# Editing an antibody Fv against ThiS

An aspartate stood out on a helix of the target, the sulfur carrier protein ThiS from Actinomycetes: a negative charge among valine, leucine and alanine neighbors. Because all structures and outcomes here were computed rather than measured, each binding effect should be read as a prediction.

Target sequence: MSRMQLVVNAVTADVDDAATIADVVRDLAGIAEPRGVAVALNGAVVPKASWAETRPADGDTIDVLTAVQGG

Starting Fv: VH: QVQLVQSGAEVKKPGASVKVSCKASGYTFTDYGINWVRQAPRQGLEWMGMIFPGSGLTRYAQKFKDRVTMTRDTSTSTVYMELSSLRSEDTAVYYCARGDPLLPFLYVFDYWGQGTLVTVSS VL: DIVMTQTPLSLSVTPGQPASISCRSSESLQFLEDIYALYWYLHKPGQPPQLLIYLASNRASGVPDRFSGSGSGTDFTLKISRVEAEDVGVYYCMQDFPGLSTFGGGTKVEIK

Folding the sequences together gives this model.
């Protein structure tokens, strides 16, 4: 079983290497419909429409922000 | 109704490994994370780590990260916690607990397994 | 990992008297503006832990208003304005950055 290591909101997480941004957001946010959530992958915004088809690579940095949070 | 059922008590020698199972029922297994918390005799609760069965996402407390591995089997709705290089200080009751999202990124432990006593002695 | 330090280790309280429990984290628990990832649980013998306070200051549903939480940054307090017999147990603060929880050492509250 292949795993990769990501840095999510500055904290290391291990996931299946097939995980998508959508999987990470669902699991970290703990909700099926994460309203008001923005994602950056290595500093670049990932549109919500692209989350399910975007697969991070080992060592990638993901920032998950809510609508009420200033950066 | 939600149940978490853990495997039975274990007696181990220092240096061995233990693998405790936690079988979930009564809810959609992949929708909730599972946390592992232990309580040594006369001590408080100690969080060890968590796994989200959907993506397999795991995070471990720094104290345990080199010795703990959490896995899941979605076909049996079961989570496993394996702790290696056991020491006498690892004698404790080990609990699995379901993380219920209260708000985004914020979880409470709403359902707990019955606990598994692991005794490590020479 | 974030270390959570509770004081005192135990309290022996006459019924009807106040109690105050302190929790200090090794790093700021600010999750968002005015949102702190800090929780208080009560663990009574023979029961699972019960959530009392979430996000440092919000009382969980069904928790009496004699319980209140306060604090920010790294310093947090749980207050019980009048301790009742049913409040006996071990109180834990917990931080919960997504997927990386840490409990405090616990404060045992007993009735005198």
């Amino acid at each position: 079983m292949s795993r990769m290591q990501l840095v999510v909101n500055a904290v290391t997480a291990d996931v299946d290497d097939a995980a998508t941004i959508a999987d990470v957001v669902r699991d970290l946010a703990g909700i099926a419909e994460p309203r008001g959530v923005a994602v950056a992958l290595n500093g670049a915004v990932v549109p919500k429409a692209s989350w399910a088809e975007t697969r991070p690579a080992d060592g990638d940095t993901i920032d998950v922000l809510t609508a009420v949070q200033g950066g | 109704q939600v149940q978490l059922v853990q495997s039975g008590a274990e007696v181990k020698k220092p240096g061995a490994s233990v693998k405790v199972s936690c079988k979930a029922s009564g809810y959609t297994f992949t929708d909730y994370g599972i946390n592992w918390v232990r309580q040594a005799p006369r001590q408080g609760l100690e969080w060890m780590g968590m796994i989200f069965p959907g993506s397999g996402l795991t995070r471990y407390a720094q104290k345990f990260k080199d010795r703990v591995t959490m896995t899941r089997d979605t076909s049996t709705s079961t989570v496993y916690m394996e702790l290696s290089s056991l020491r006498s200080e690892d004698t404790a009751v080990y609990y699995c607990a379901r993380g219920d999202p209260l708000l985004p990124f914020l979880y409470v432990f709403d359902y707990w397994g019955q606990g598994t006593l692991v005794t490590v002695s020479s | 990992d974030i270390v959570m330090t509770q004081t005192p280790l135990s309290l022996s309280v006459t019924p009807g008297q106040p109690a105050s429990i302190s929790c200090r984290s090794s790093e700021s628990l600010q999750f968002l503006e005015d949102i702190y990832a800090l929780y208080w649980y009560l663990h009574k013998p023979g029961q699972p832990p019960q959530l009392l306070i979430y996000l440092a200051s919000n009382r969980a549903s069904g928790v009496p208003d004699r319980f209140s939480g306060s604090g920010s940054g790294t310093d947090f307090t749980l207050k019980i304005s009048r301790v009742e017999a049913e409040d006996v147990g071990v109180y834990y603060c917990m931080q919960d950055f997504p997927g990386l929880s840490t409990f405090g050492g616990g404060t045992k509250v007993e009735i005198k």

Numbering is sequential along each chain. Antibody residues carry a VH or VL label, and unlabeled residues, such as that aspartate, D27, belong to ThiS. Each step edited the reference, meaning the best design so far, and was compared with it.

## Step 1: VL position 98

The first edit, P to D at position 98 of VL, replaced a CDR-L3 proline with no consistent target contact. It was predicted to weaken binding and was dropped. No reliable complex emerged, leaving the cause unclear.

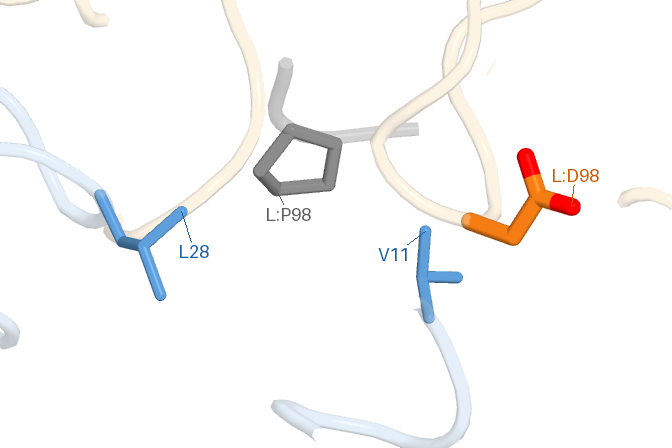
VL P98 (gray) to D (orange), overlaid on the reference pose, with target V11 and L28 in blue. In every panel, a dashed line is a polar contact in that particular model; a bond that most other predictions lack is treated as absent in the text.

## Step 2: VH position 57

In CDR-H2, L to N at position 57 of VH replaced a leucine resting against A13 and V15. The variant was predicted to bind worse, so leucine stayed. Its placement was uncertain; in this background, a polar amide perhaps could not repay the loss of hydrophobic packing.

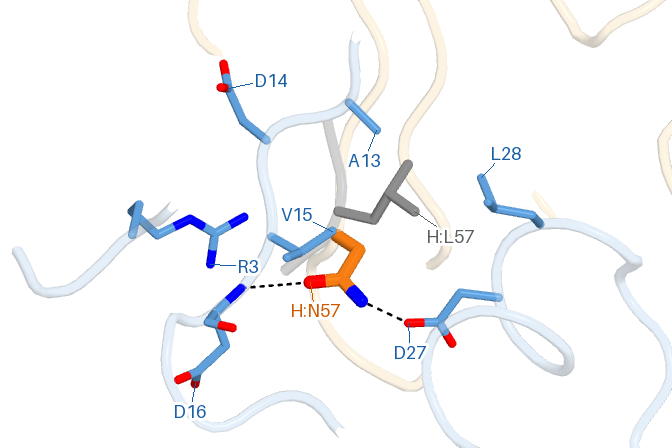
VH L57 to N, with target R3, A13, V15 and D27.

## Step 3: VH position 58

T to W at position 58 of VH altered a CDR-H2 threonine that hydrogen-bonded to R3 and paired backbones with D14. The edit was expected to hurt and was discarded. No dependable pose resulted, possibly because the bulky indole fitted poorly beside the target strand.

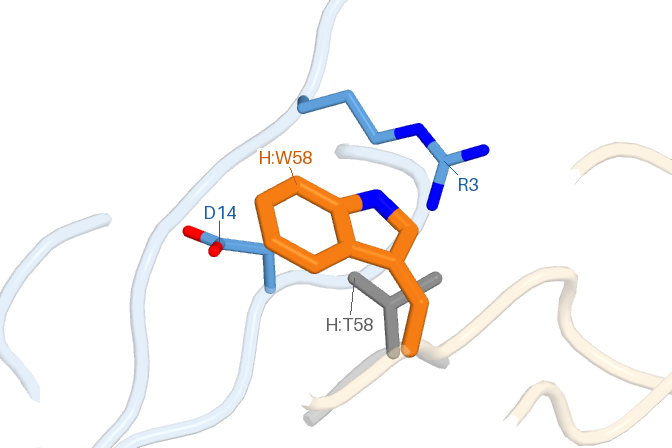
VH T58 to W, with target R3 and D14.

## Step 4: VL position 32

L to S at position 32 of VL shortened a CDR-L1 side chain touching V68. This was predicted to strengthen binding, and the variant became the reference. Serine still touched V68, while VH P104 gained contact with T66. A smaller residue may have let the neighboring loops settle closer.

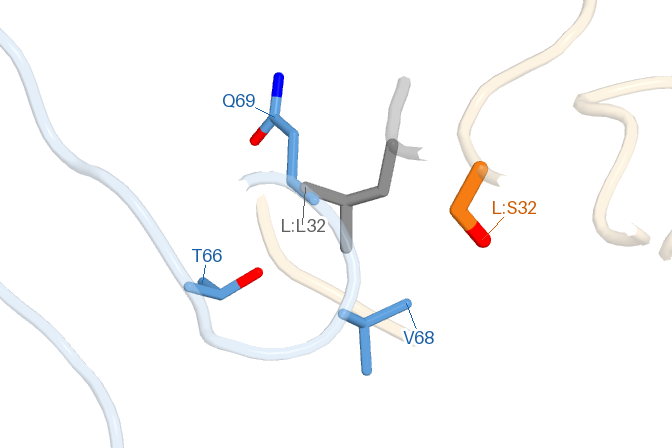
VL L32 to S, with target T66, V68 and Q69.

## Step 5: VH position 57

With VL S32 in place, L to N at position 57 of VH again removed the leucine against A13 and V15. It was predicted to diminish binding sharply and was rejected. The pose was unresolved, but burying an amide without suitable partners could have been costly.

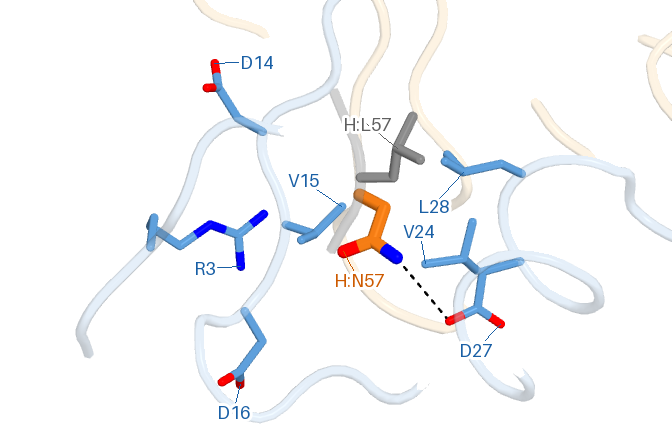
VH L57 to N, with target R3, V15, D27 and L28.

## Step 6: VL position 100

L to P at position 100 of VL replaced a CDR-L3 leucine lying against V11. Predicted to be strongly deleterious, it was not kept. No trustworthy pose emerged; proline may have both sacrificed packing and distorted the loop.

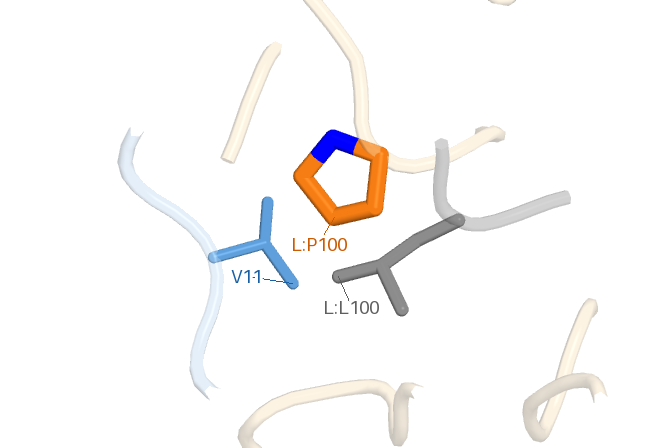
VL L100 to P, with target V11.

## Step 7: VH position 58

T to R at position 58 of VH revisited the threonine bonded to R3 and D14. The variant was predicted to bind worse, and the reference stood. Arginine kept the D14 backbone bond, packed against that residue and formed a salt bridge with D16. However, it brought positive charge near R3, which lost its bond to the VH G56 backbone. Those costs probably outweighed the salt bridge.

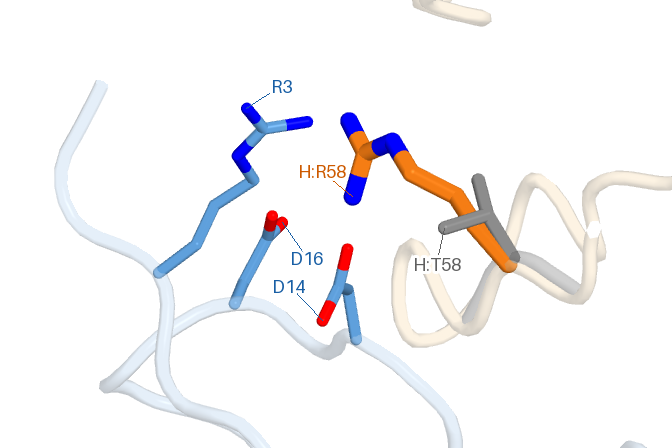
VH T58 to R, with target R3, D14 and D16.

## Step 8: VH position 103

In CDR-H3, L to D at position 103 of VH exchanged a leucine touching V68 for a carboxylate. This was expected to hurt considerably and was dropped. The complex could not be placed reliably. A charge would likely have found little compensation for shedding water beside valine.

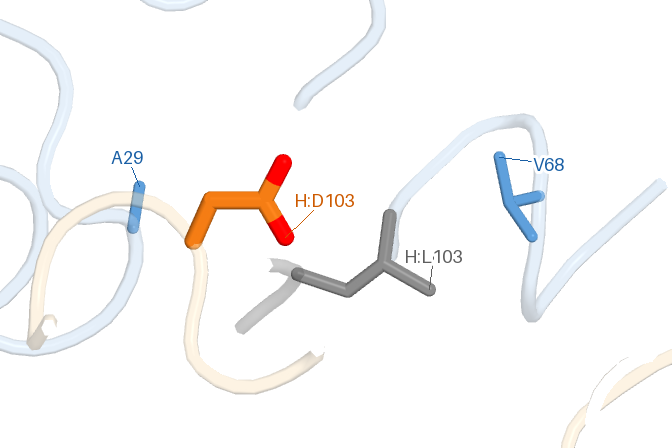
VH L103 to D, overlaid on the reference pose, with target A29 and V68.

## Step 9: VH position 59

R to Y at position 59 of VH replaced a CDR-H2 arginine lying across V11 and A13. The edit was predicted to boost binding greatly and was carried forward. Tyrosine touched the same pair, while VH Y107 lost a bond to the D27 backbone. These contacts did not explain the gain, though a neutral ring plausibly suited the nonpolar patch better.

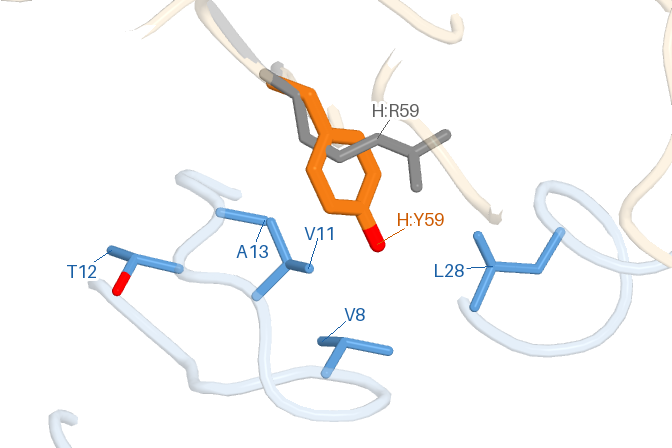
VH R59 to Y, with target V8, V11, A13 and L28.

## Step 10: VH position 107

Y to I at position 107 of VH changed a CDR-H3 tyrosine hydrogen-bonded to the L28 backbone. Binding was predicted to weaken greatly, so tyrosine remained. No convincing pose formed, perhaps because isoleucine lacked both the reach and the hydroxyl for that bond.

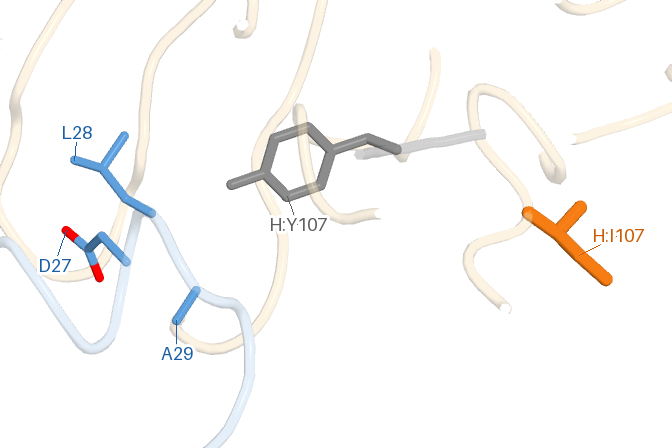
VH Y107 to I, overlaid on the reference pose, with target D27, L28 and A29.

## Step 11: VH position 104

P to G at position 104 of VH removed a CDR-H3 ring nestled against A29 and T66. The variant was predicted to bind much worse and was set aside. Glycine only grazed L28, A29 and T66. Lost packing and a floppier loop probably both contributed.

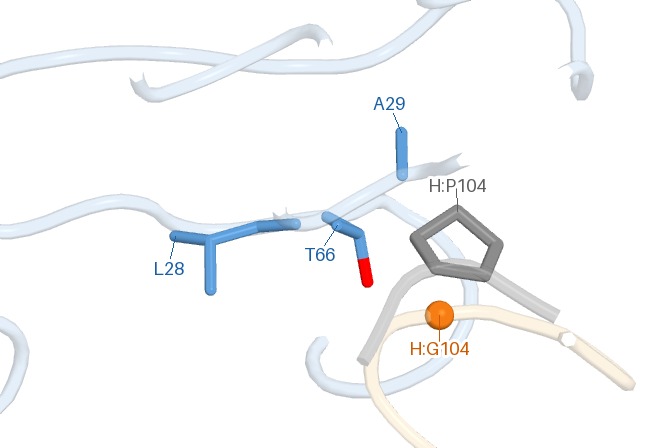
VH P104 to G, with target L28, A29 and T66.

## Step 12: VH position 59

Y to A at position 59 of VH trimmed the tyrosine covering V11 and A13. It was predicted to be highly deleterious, and tyrosine was retained. Alanine made no lasting contact; VH L57 also lost L28, and VL F31 lost Q69. This position apparently needed enough length to reach the strand.

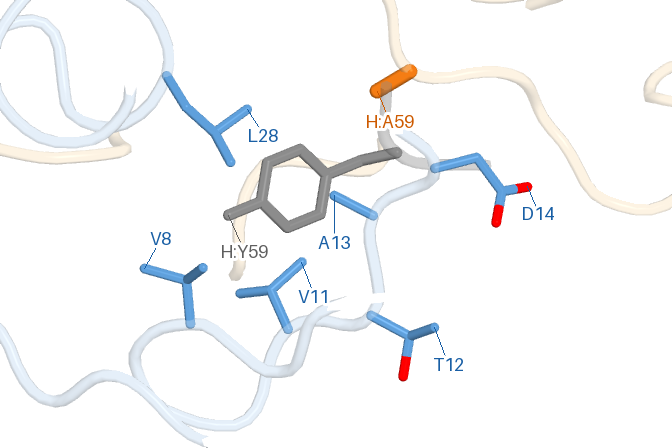
VH Y59 to A, with target V11, A13 and L28.

## Step 13: VL position 32

S to I at position 32 of VL enlarged the serine touching V68. The edit was predicted to diminish binding, so serine stayed. Isoleucine also met V68, but neighboring VL F31 lost V68 and Q69. As with the original leucine, bulk here seemed to hinder packing nearby.

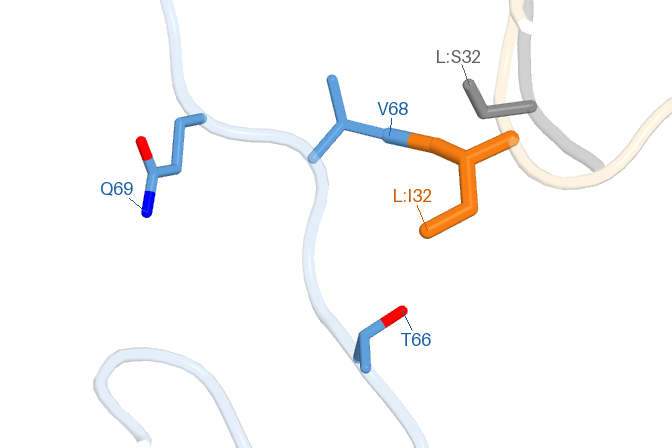
VL S32 to I, with target T66, V68 and Q69.

## Step 14: VL position 31

F to L at position 31 of VL replaced the CDR-L1 ring against V68 and Q69. Expected to hurt, it was left out. Leucine held no persistent contact, and VL S32 lost V68, suggesting that the ring had helped seat this loop.

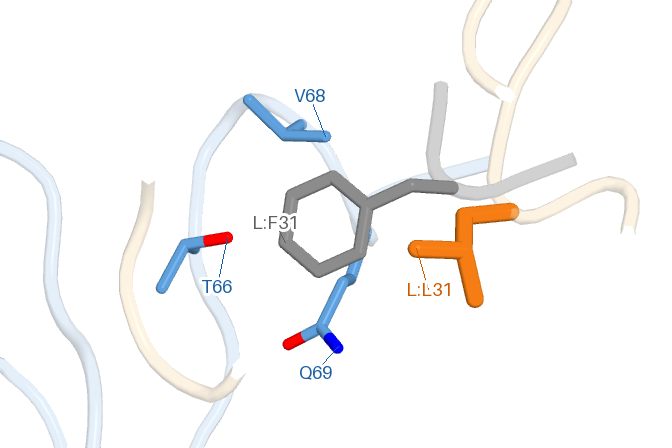
VL F31 to L, with target T66, V68 and Q69.

## Step 15: VH position 103

L to F at position 103 of VH changed a leucine that, in the current reference, had no stable target contact. The edit was predicted to be neutral and was not adopted. Phenylalanine reached V68, and VH Y107 gained packing against L28. The position seemed to tolerate either hydrophobic residue without rewarding the extra contact.

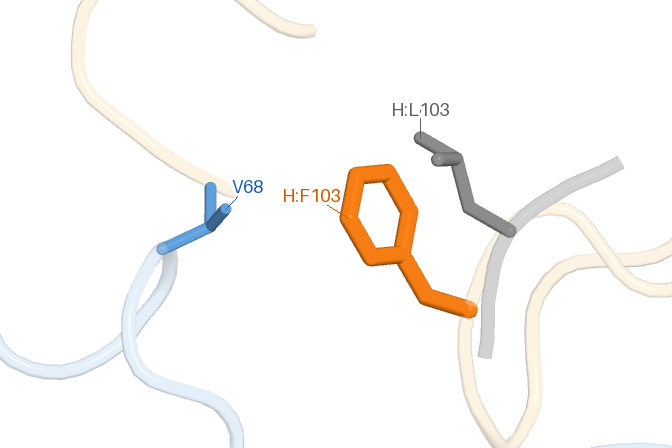
VH L103 to F, with target V68.

## Step 16: VH position 57

L to N at position 57 of VH replaced a leucine now touching V15 and L28. The variant was predicted to bind better and became the reference. The pose shifted, and asparagine hydrogen-bonded to R3, D27 and the D16 backbone while still touching V15. VH Y59 gained packing and a hydrogen bond with D27, and VH W47 reached V11. In exchange, VH S55 lost backbone-mediated bonds to D16 and D27, and VH T58 lost its R3 bond.

Only VH Y59 distinguished this background from that of step 5, so the tyrosine probably enabled a pose in which the amide found partners.

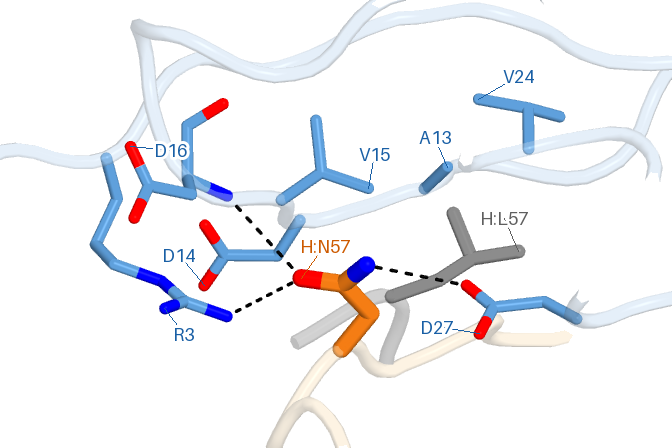
VH L57 to N, with target R3, V15, D16 and D27.

## What the predictions favored

The best design combined VL S32, VH Y59 and VH N57, and was predicted to bind far better than the start, with a confidently modeled interface.

Final Fv: VH: QVQLVQSGAEVKKPGASVKVSCKASGYTFTDYGINWVRQAPRQGLEWMGMIFPGSGNTYYAQKFKDRVTMTRDTSTSTVYMELSSLRSEDTAVYYCARGDPLLPFLYVFDYWGQGTLVTVSS VL: DIVMTQTPLSLSVTPGQPASISCRSSESLQFSEDIYALYWYLHKPGQPPQLLIYLASNRASGVPDRFSGSGSGTDFTLKISRVEAEDVGVYYCMQDFPGLSTFGGGTKVEIK

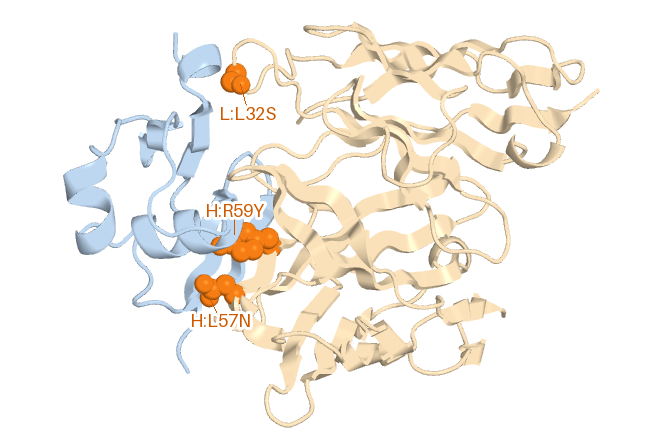
The final complex, with ThiS pale blue, the Fv pale orange and side chains differing from the start as orange spheres.

Along the target strand, the predictions favored tyrosine at VH 59 and a compact threonine at VH 58, pairing backbones with D14. Asparagine at VH 57, bridging R3 and D27, was favored only alongside that tyrosine. Around L28 and A29, CDR-H3 carried the modeled interface through rigid VH P104, hydrogen-bonding VH Y107 and the broadly packed, though untested, VH F105. In VL, the preferences were an aromatic ring at 31, a small residue at 32, proline at 98 and leucine at 100.

The predictions argued against bulk or positive charge at VH 58 beside R3, aspartate at VH 103 or VL 98, and removing the rings at VH 59, 104 and 107.